Nanobody design against a Kaistella DUF4907 protein

The target is a DUF4907 domain-containing protein from an unclassified Kaistella, possibly just one domain of it.

Target sequence: MKKILIITTIFLTVINCKKSENSENQISENEKNILLKKIGAEIIKPAFGGKIFGNLIVLQRNPSEIYVWTTLQEFYGENNVELGTGTSLPLRINLNGNPITEDNIVNIEKPGDGSLYGEDIKKLFPENLHKKIENLPSSKVLMQMTEDVKNHPIK

Starting nanobody, numbered sequentially like the target: QVQLVESGGGLVQAGDSLRLACAASGITSGILLQGWFRQAPGKEREYIARIEVGDGKTYYADSVKGRYTISRDNAKNTAYLQMNSLKPEDTANYYCAALLDLSTGGIYDLSAYWGQGTQVTVSS

Backbone model:
């Protein structure tokens, strides 16, 4: 079940820790959980009485804000198997401290839907992220993060 | 603007039937399902029935199985709830919901929309 994945993950984690210390060390696991709790509370409503699951990818972290791509999904019904509300989008999260805590998340800004999306990406995100944001929806990285969402209930 | 409008509520006697309608308008993308929920005074909102638009499959909560039937007129984007053998415990505000797939350009978005409710009161 997870035995083969655990062995492969440990090997990849060791290699990725060395290769990705400059990029994947942008948030700790505790900081990620704090962000997901806040994101889950503000960005999605469990309209069908279900449970919210979520994950995120860090796009860029600066001292006063962090840019992420998050996927959030309500699952409802017996054994949480029915799809409810869901969203996957980039977010700007404004901060007033380090490390990230519940108390130093200032607010979360999301792009509008439909015709507002493109304008809001330009407004909310620095230009160096615009191509990455445009290309991420079709990437394997986002697909794999999205498939893993069911393993991450937001507490 | 997506809107759901319920109609057909009212005051009836135990044993009566009532038919609710939920008309969805302003739809520019696909409706995945329409469903009905109810909220009795002092209680949490309860799921009661849904119909999946693509395959027409229907699902019911145990509390209403055999007494309620959900159906849909696809041309009108309207779901109906036929309620038979009504009991005083069916008294509630009945809410229609729809789950829409608003995904565009690889941006995933399944959004729920709700009507404002219609009151059903069943007297003994």
């Amino acid at each position: 079940m997870k035995k083969i994945l655990i062995i492969t993950t440990i090997f990849l984690t060791v290699i990725n820790c060395k290769k990705s210390e400059n990029s994947e060390n942008q948030i700790s696991e505790n900081e990620k959980n704090i962000l997901l709790k806040k994101i889950g509370a503000e960005i999605i409503k469990p309209a069908f009485g279900g449970k919210i699951f979520g994950n995120l990818i860090v796009l860029q972290r600066n001292p006063s804000e962090i840019y992420v791509w998050t996927t959030l999904q309500e699952f409802y019904g017996e054994n949480n198997v029915e799809l409810g509300t869901g969203t996957s989008l980039p977010l700007r999260i404004n901060l007033n401290g380090n490390p990230i805590t519940e108390d130093n998340i200032v607010n979360i800004e999301k792009p509008g839907d439909g015709s507002l999306y493109g304008e809001d990406i330009k407004k909310l995100f620095p230009e160096n992220l615009h191509k990455k944001i445009e290309n991420l929806p079709s990437s394997k990285v986002l697909m794999q993060m999205t498939e893993d969402v069911k393993n991450h209930p937001i507490k | 603007q997506v809107q759901l409008v319920e109609s057909g509520g009212g005051l009836v006697q135990a044993g009566d039937s009532l038919r609710l309608a939920c008309a969805a308008s302003g739809i520019t993308s696909g409706i995945l399902l329409q469903g009905w929920f109810r909220q009795a005074p002092g209680k949490e909102r309860e799921y009661i029935a849904r119909i999946e638009v693509g395959d027409g499959k229907t699902y019911y909560a145990d509390s209403v199985k055999g007494r309620y039937t959900i159906s849909r007129d696809n041309a009108k984007n309207t779901a109906y709830l036929q309620m038979n053998s009504l009991k005083p415990e069916d008294t509630a505000n009945y809410y229609c919901a729809a789950l829409l797939d608003l995904s565009t350009g690889g941006i995933y978005d399944l959004s729920a929309y709700w009507g404002q409710g219609t009151q059903v009161t069943v007297s003994s």

Every structure and effect described here comes from comparing computer predictions, and none has been measured.

1. What does A112P, in the binder's CDR3, do? Result: It ranks far below the starting sequence, which remains the working design. A112 rests against F48 in a target loop, and with proline the complex cannot be modelled reliably. Proline restricts the backbone and removes its NH, which may distort this end of CDR3.

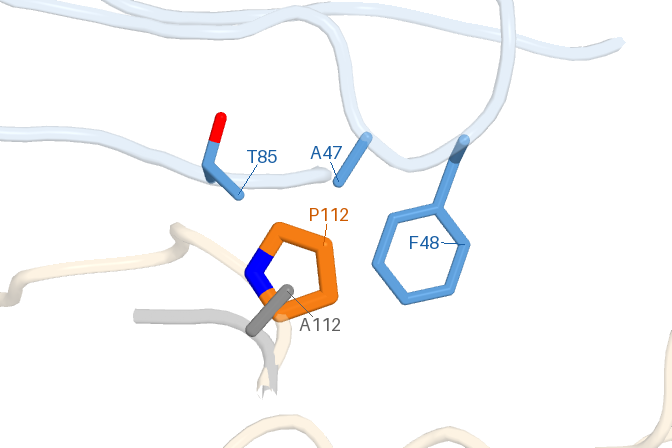
A112P overlaid on the earlier pose near target A47, F48 and T85, with the old side chain gray, the new one orange and target residues blue. In every panel, a dashed line is a polar contact in that particular model; only those that persist from model to model count as bonds in the text.

2. How does the CDR3 pair I107D + Y108A fare? Result: Computed binding drops sharply, and the pair is discarded. Binder I107 lies against target W69 and Y117. Binder Y108 hydrogen-bonds to target Q73, covers the G86–S88 strand and pairs its backbone with S88. The variant has no dependable pose. A charge facing aromatic rings and the loss of a large side chain could each be costly.

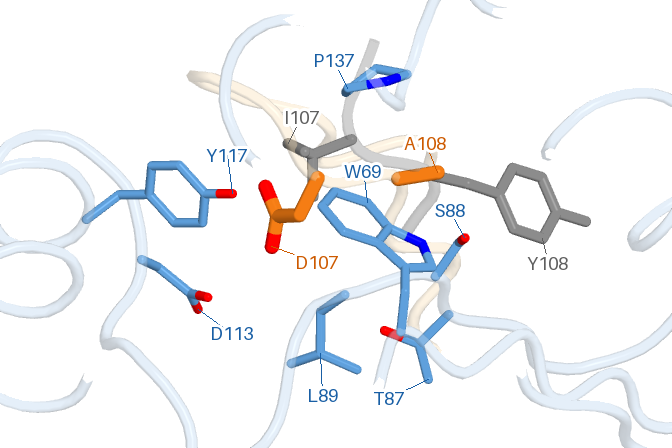
I107D + Y108A with target W69, T87, S88 and Y117.

3. What happens with L99G in CDR3? Result: The variant is predicted to bind much worse and is dropped. The leucine touches target F48, G84 and T85, bridging a loop and a strand. Glycine leaves the docking uncertain, probably because it removes this nonpolar bridge and loosens the backbone.

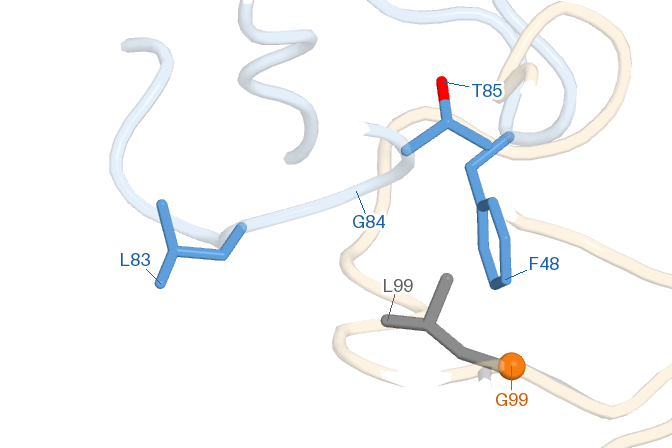
L99G overlaid on the earlier pose beside target F48, G84 and T85.

4. What comes of R50N + L110E, in CDR2 and CDR3? Result: The pair scores far below the working design and is set aside. Binder R50 forms a salt bridge with target E82, while binder L110 leans on target T85 and makes a backbone hydrogen bond to G86. No convincing complex emerges. Asparagine cannot supply the positive charge, and glutamate puts a charge at a nonpolar contact, so either could be responsible.

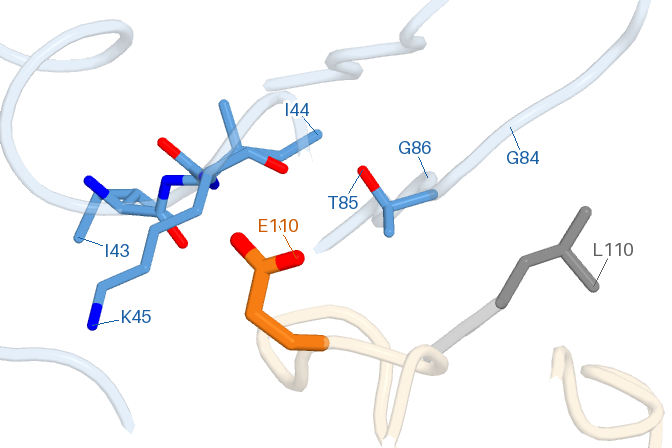
L110E overlaid on the earlier pose near target K45, T85 and G86.

5. Does S29G + G105S, in CDR1 and CDR3, change anything? Result: Computed binding stays about level, and the working design is unchanged. Neither position holds a steady contact with the target before or after, which may be why exchanging these small residues matters little.

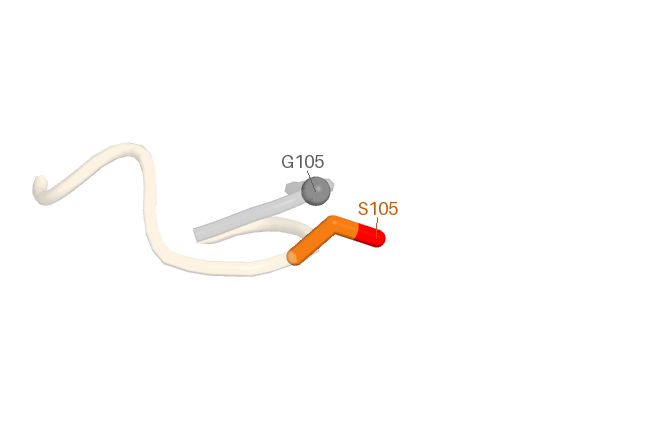
G105S, with no target residue near enough to show.

6. What is the effect of Y108L? Result: It ranks about the same and is not adopted. Leucine loses the hydrogen bond to target Q73 but keeps the backbone pairing with S88, gains a backbone hydrogen bond to T87 and touches target K3, T87 and S88. Elsewhere, binder F37 and W114 gain contacts while L33 and L99 each lose one. The tyrosine ring appears replaceable when the hold on the strand survives.

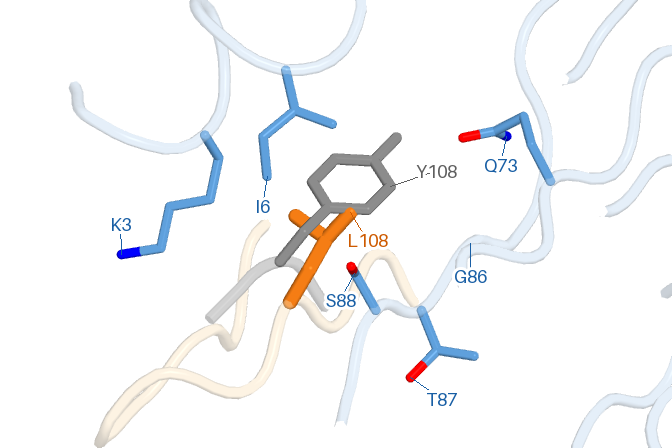
Y108L with target K3, Q73, T87 and S88.

7. Where does R50M + L99Q rank? Result: It falls far below the working design and is rejected. The model cannot place the binder with confidence. Methionine has no charge for target E82, and glutamine brings a polar amide to the spot where leucine meets target F48. Their separate costs are unknown.

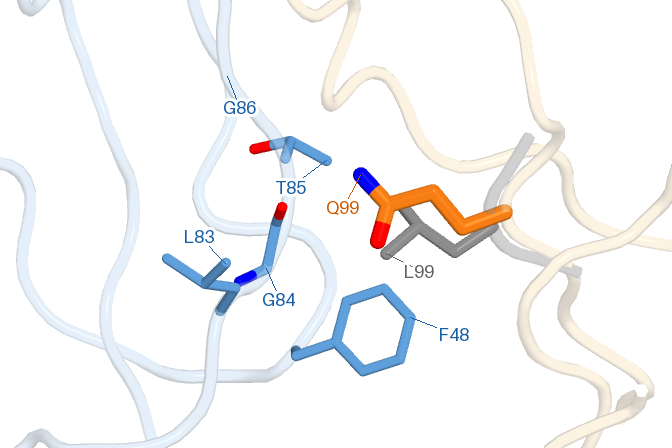
L99Q overlaid on the earlier pose near target F48, G84 and T85.

8. How does L110I compare? Result: It is predicted to diminish binding, so leucine stays. The backbone hydrogen bond to target G86 remains, but the contact with T85 disappears. Isoleucine branches closer to the backbone, and that shape seems less suited to lying along the target strand.

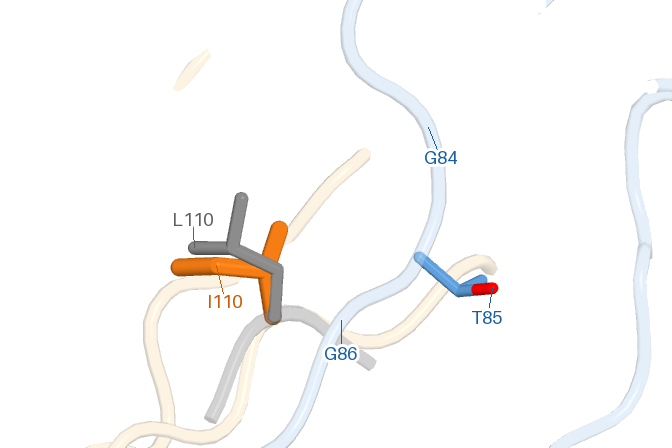
L110I beside target G84, T85 and G86.

9. What follows from L99H + L110S? Result: Computed binding goes down steeply, and neither substitution is kept. Both leucines normally touch target T85, with L99 also reaching F48 and G84. Replacing them with more polar residues gives no trustworthy pose, plausibly because the nonpolar cover over this strand is lost.

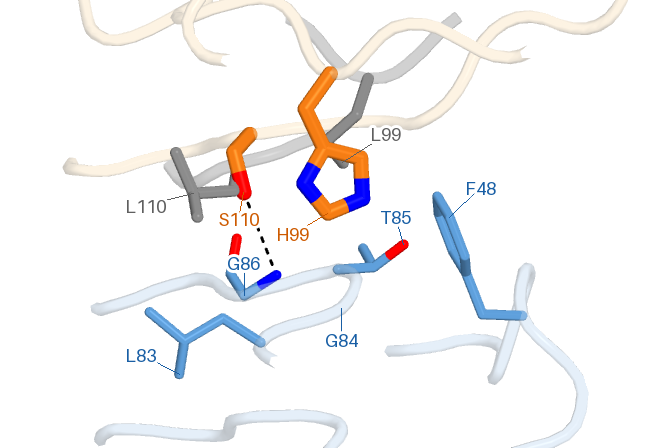
L99H + L110S with target F48 and L83 through G86.

10. What does R50A do on its own? Result: The variant ranks lower and is dropped. Alanine cannot form the salt bridge to target E82, and the binding arrangement becomes uncertain. This single substitution suggests that the arginine helps anchor the binder.

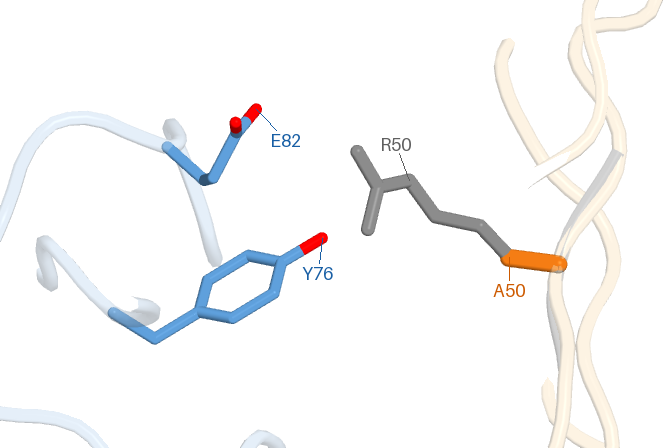
R50A overlaid on the earlier pose near target Y76 and E82.

11. How does L99R perform? Result: It is predicted to bind far worse, and L99 is retained. Again the model finds no reliable complex. A long, charged side chain probably fits poorly between target F48 and the G84–T85 stretch, so bulk alone does not replace leucine.

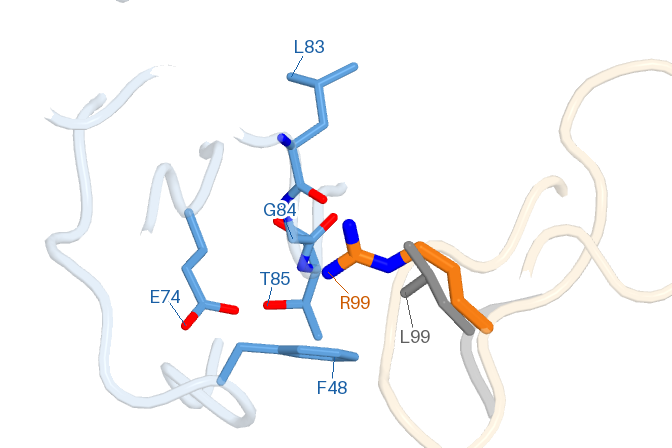
L99R overlaid on the earlier pose near target F48, E74, G84 and T85.

12. What about L99M + Y108F? Result: The pair scores far below the working design and is discarded. No pose is well supported, although both changes are chemically mild. Phenylalanine lacks the hydroxyl for target Q73, but step 6 tolerates losing that bond. Suspicion therefore falls on the flexible methionine facing target F48, though neither substitution is tested alone.

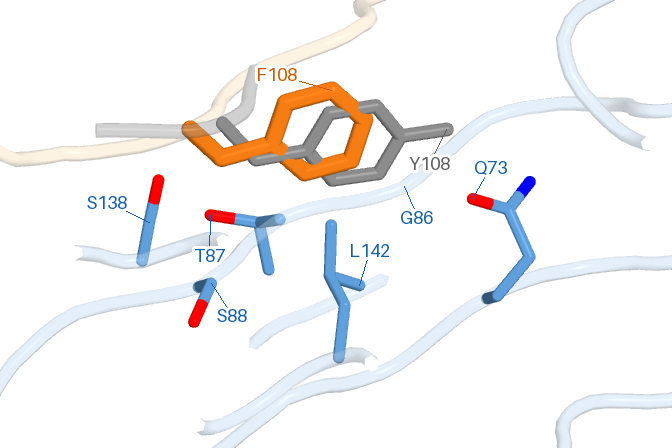
Y108F with target Q73, G86, T87 and S88.

13. What is the outcome of A112L? Result: Computed binding goes down, so alanine stays. Leucine keeps the contact with target F48 and adds T85. Binder Y47 also meets F48, while binder W114 loses target A47. The added contacts bring no net benefit, perhaps because a larger residue shifts the fit around this target loop.

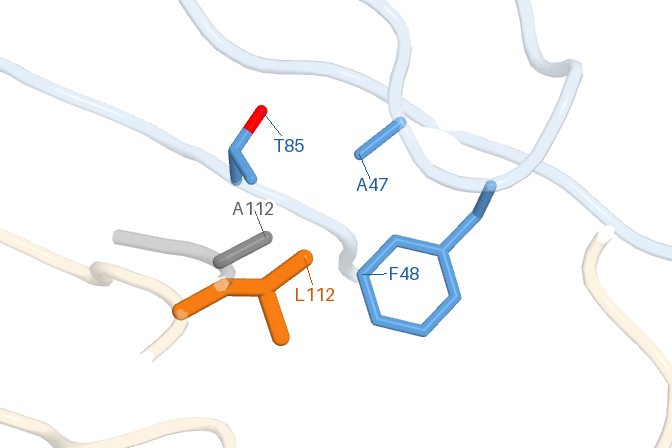
A112L beside target A47, F48 and T85.

14. How does G30S + G54S, in CDR1 and CDR2, fare? Result: The pair is predicted to boost binding and becomes the working design. Neither site steadily touches the target, before or after. Binder W114 moves from target A47 to F48, and binder L33 leaves F48. Serine may stiffen the loops, but the contacts do not clearly explain the gain or show which substitution provides it.

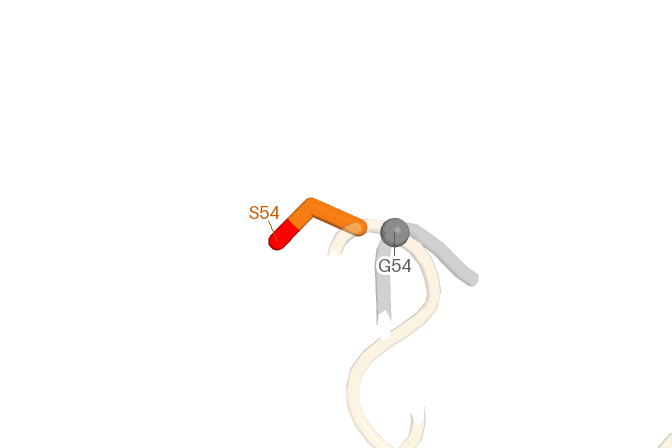
G54S, with no target residue within drawing range.

15. What does G106L + Y108I do in CDR3? Result: It ranks below the new working design and is not carried forward. Binder G106 only grazes target P137, whereas leucine contacts both P137 and S138. Isoleucine at 108 keeps the backbone pairing with target S88 but loses the G86 contact and the hydrogen bonds to Q73 and T87. A looser hold on the strand may outweigh the added contact, though the two effects cannot be separated.

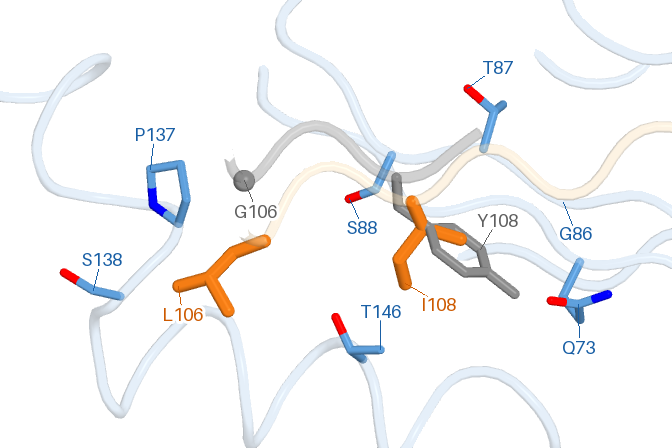
G106L + Y108I with target Q73, T87, S88, P137 and S138.

16. Where does L99I + D109N land? Result: It is predicted to bind worse and is set aside. Isoleucine still meets target F48, G84 and T85, and binder L33 regains F48. Asparagine removes a negative charge near target D113 and brushes G86. These changes look harmless or helpful, so the contacts leave the decline unexplained.

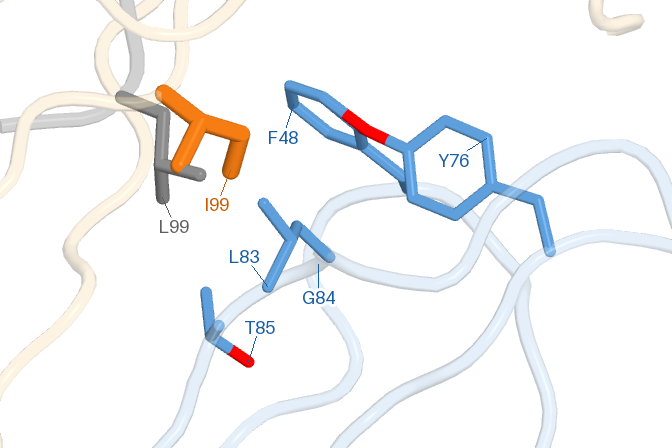
L99I among target F48, Y76, G84 and T85.

17. What is the effect of E52M in CDR2? Result: It scores far above the working design and replaces it. Binder E52 sits close to target E82, putting two negative charges together. Methionine makes no steady target contact, but binder Y47 now hydrogen-bonds to E82. The gain probably comes from relieving repulsion beside the R50 salt bridge.

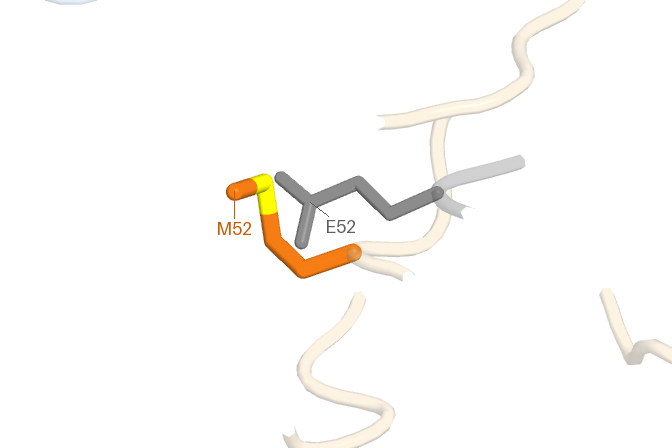
E52M, with no target residue close enough to appear.

18. What happens with L33F + L110F, in CDR1 and CDR3? Result: Computed binding falls a long way, and both leucines are kept. Binder L33 only skims target Y76 and L83, whereas phenylalanine rests against F48 and Y76. F110 preserves leucine's contacts with target L83 and T85 and its backbone bond to G86. The rings may crowd the interface, but the contacts do not account for so large a loss.

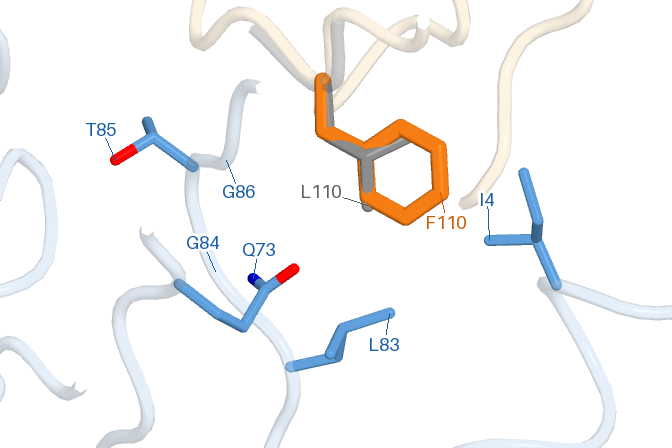
L110F with target L83, T85 and G86.

The best design overall comes from step 17 and carries G30S + E52M + G54S. It ranks far above the start, and its interface is predicted with confidence.

Final sequence: QVQLVESGGGLVQAGDSLRLACAASGITSSILLQGWFRQAPGKEREYIARIMVSDGKTYYADSVKGRYTISRDNAKNTAYLQMNSLKPEDTANYYCAALLDLSTGGIYDLSAYWGQGTQVTVSS

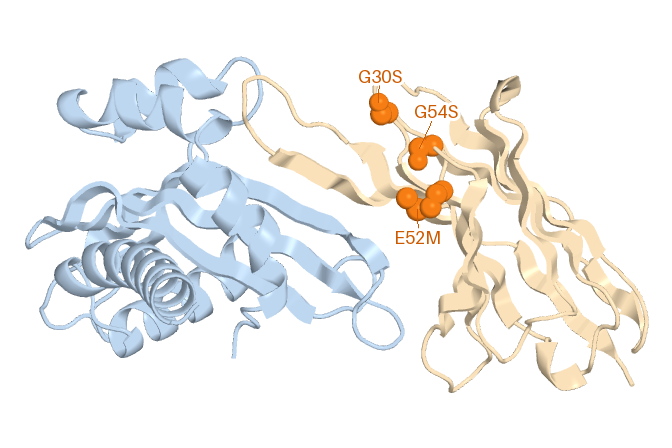
The final complex, with the target pale blue, the binder pale orange and side chains that differ from the start as orange spheres.

The predictions favor a binder that follows the target's L83–S88 strand and surrounds its F48. Binder positions 108 and 110 make backbone hydrogen bonds to target S88 and G86. Tyrosine or leucine suits 108, while leucine is preferred at 110. Binder L99 links the strand to F48, and every variant replacing it ranks lower, although only glycine and arginine are tested alone. Around F48, the modelled interface also uses binder F37, A97, W114 and a small alanine at 112. Binder I107 provides a nonpolar contact with target Y117.

At target E82, the predictions favor a positive R50, a hydrogen bond from binder Y47 and an uncharged residue at 52. The serines at 30 and 54 are favored as a pair, without steady target contacts. The models argue against an acid beside E82, glycine or arginine at 99, isoleucine at 110, and proline or leucine at 112. Larger side chains that add contacts do not by that fact improve predicted binding.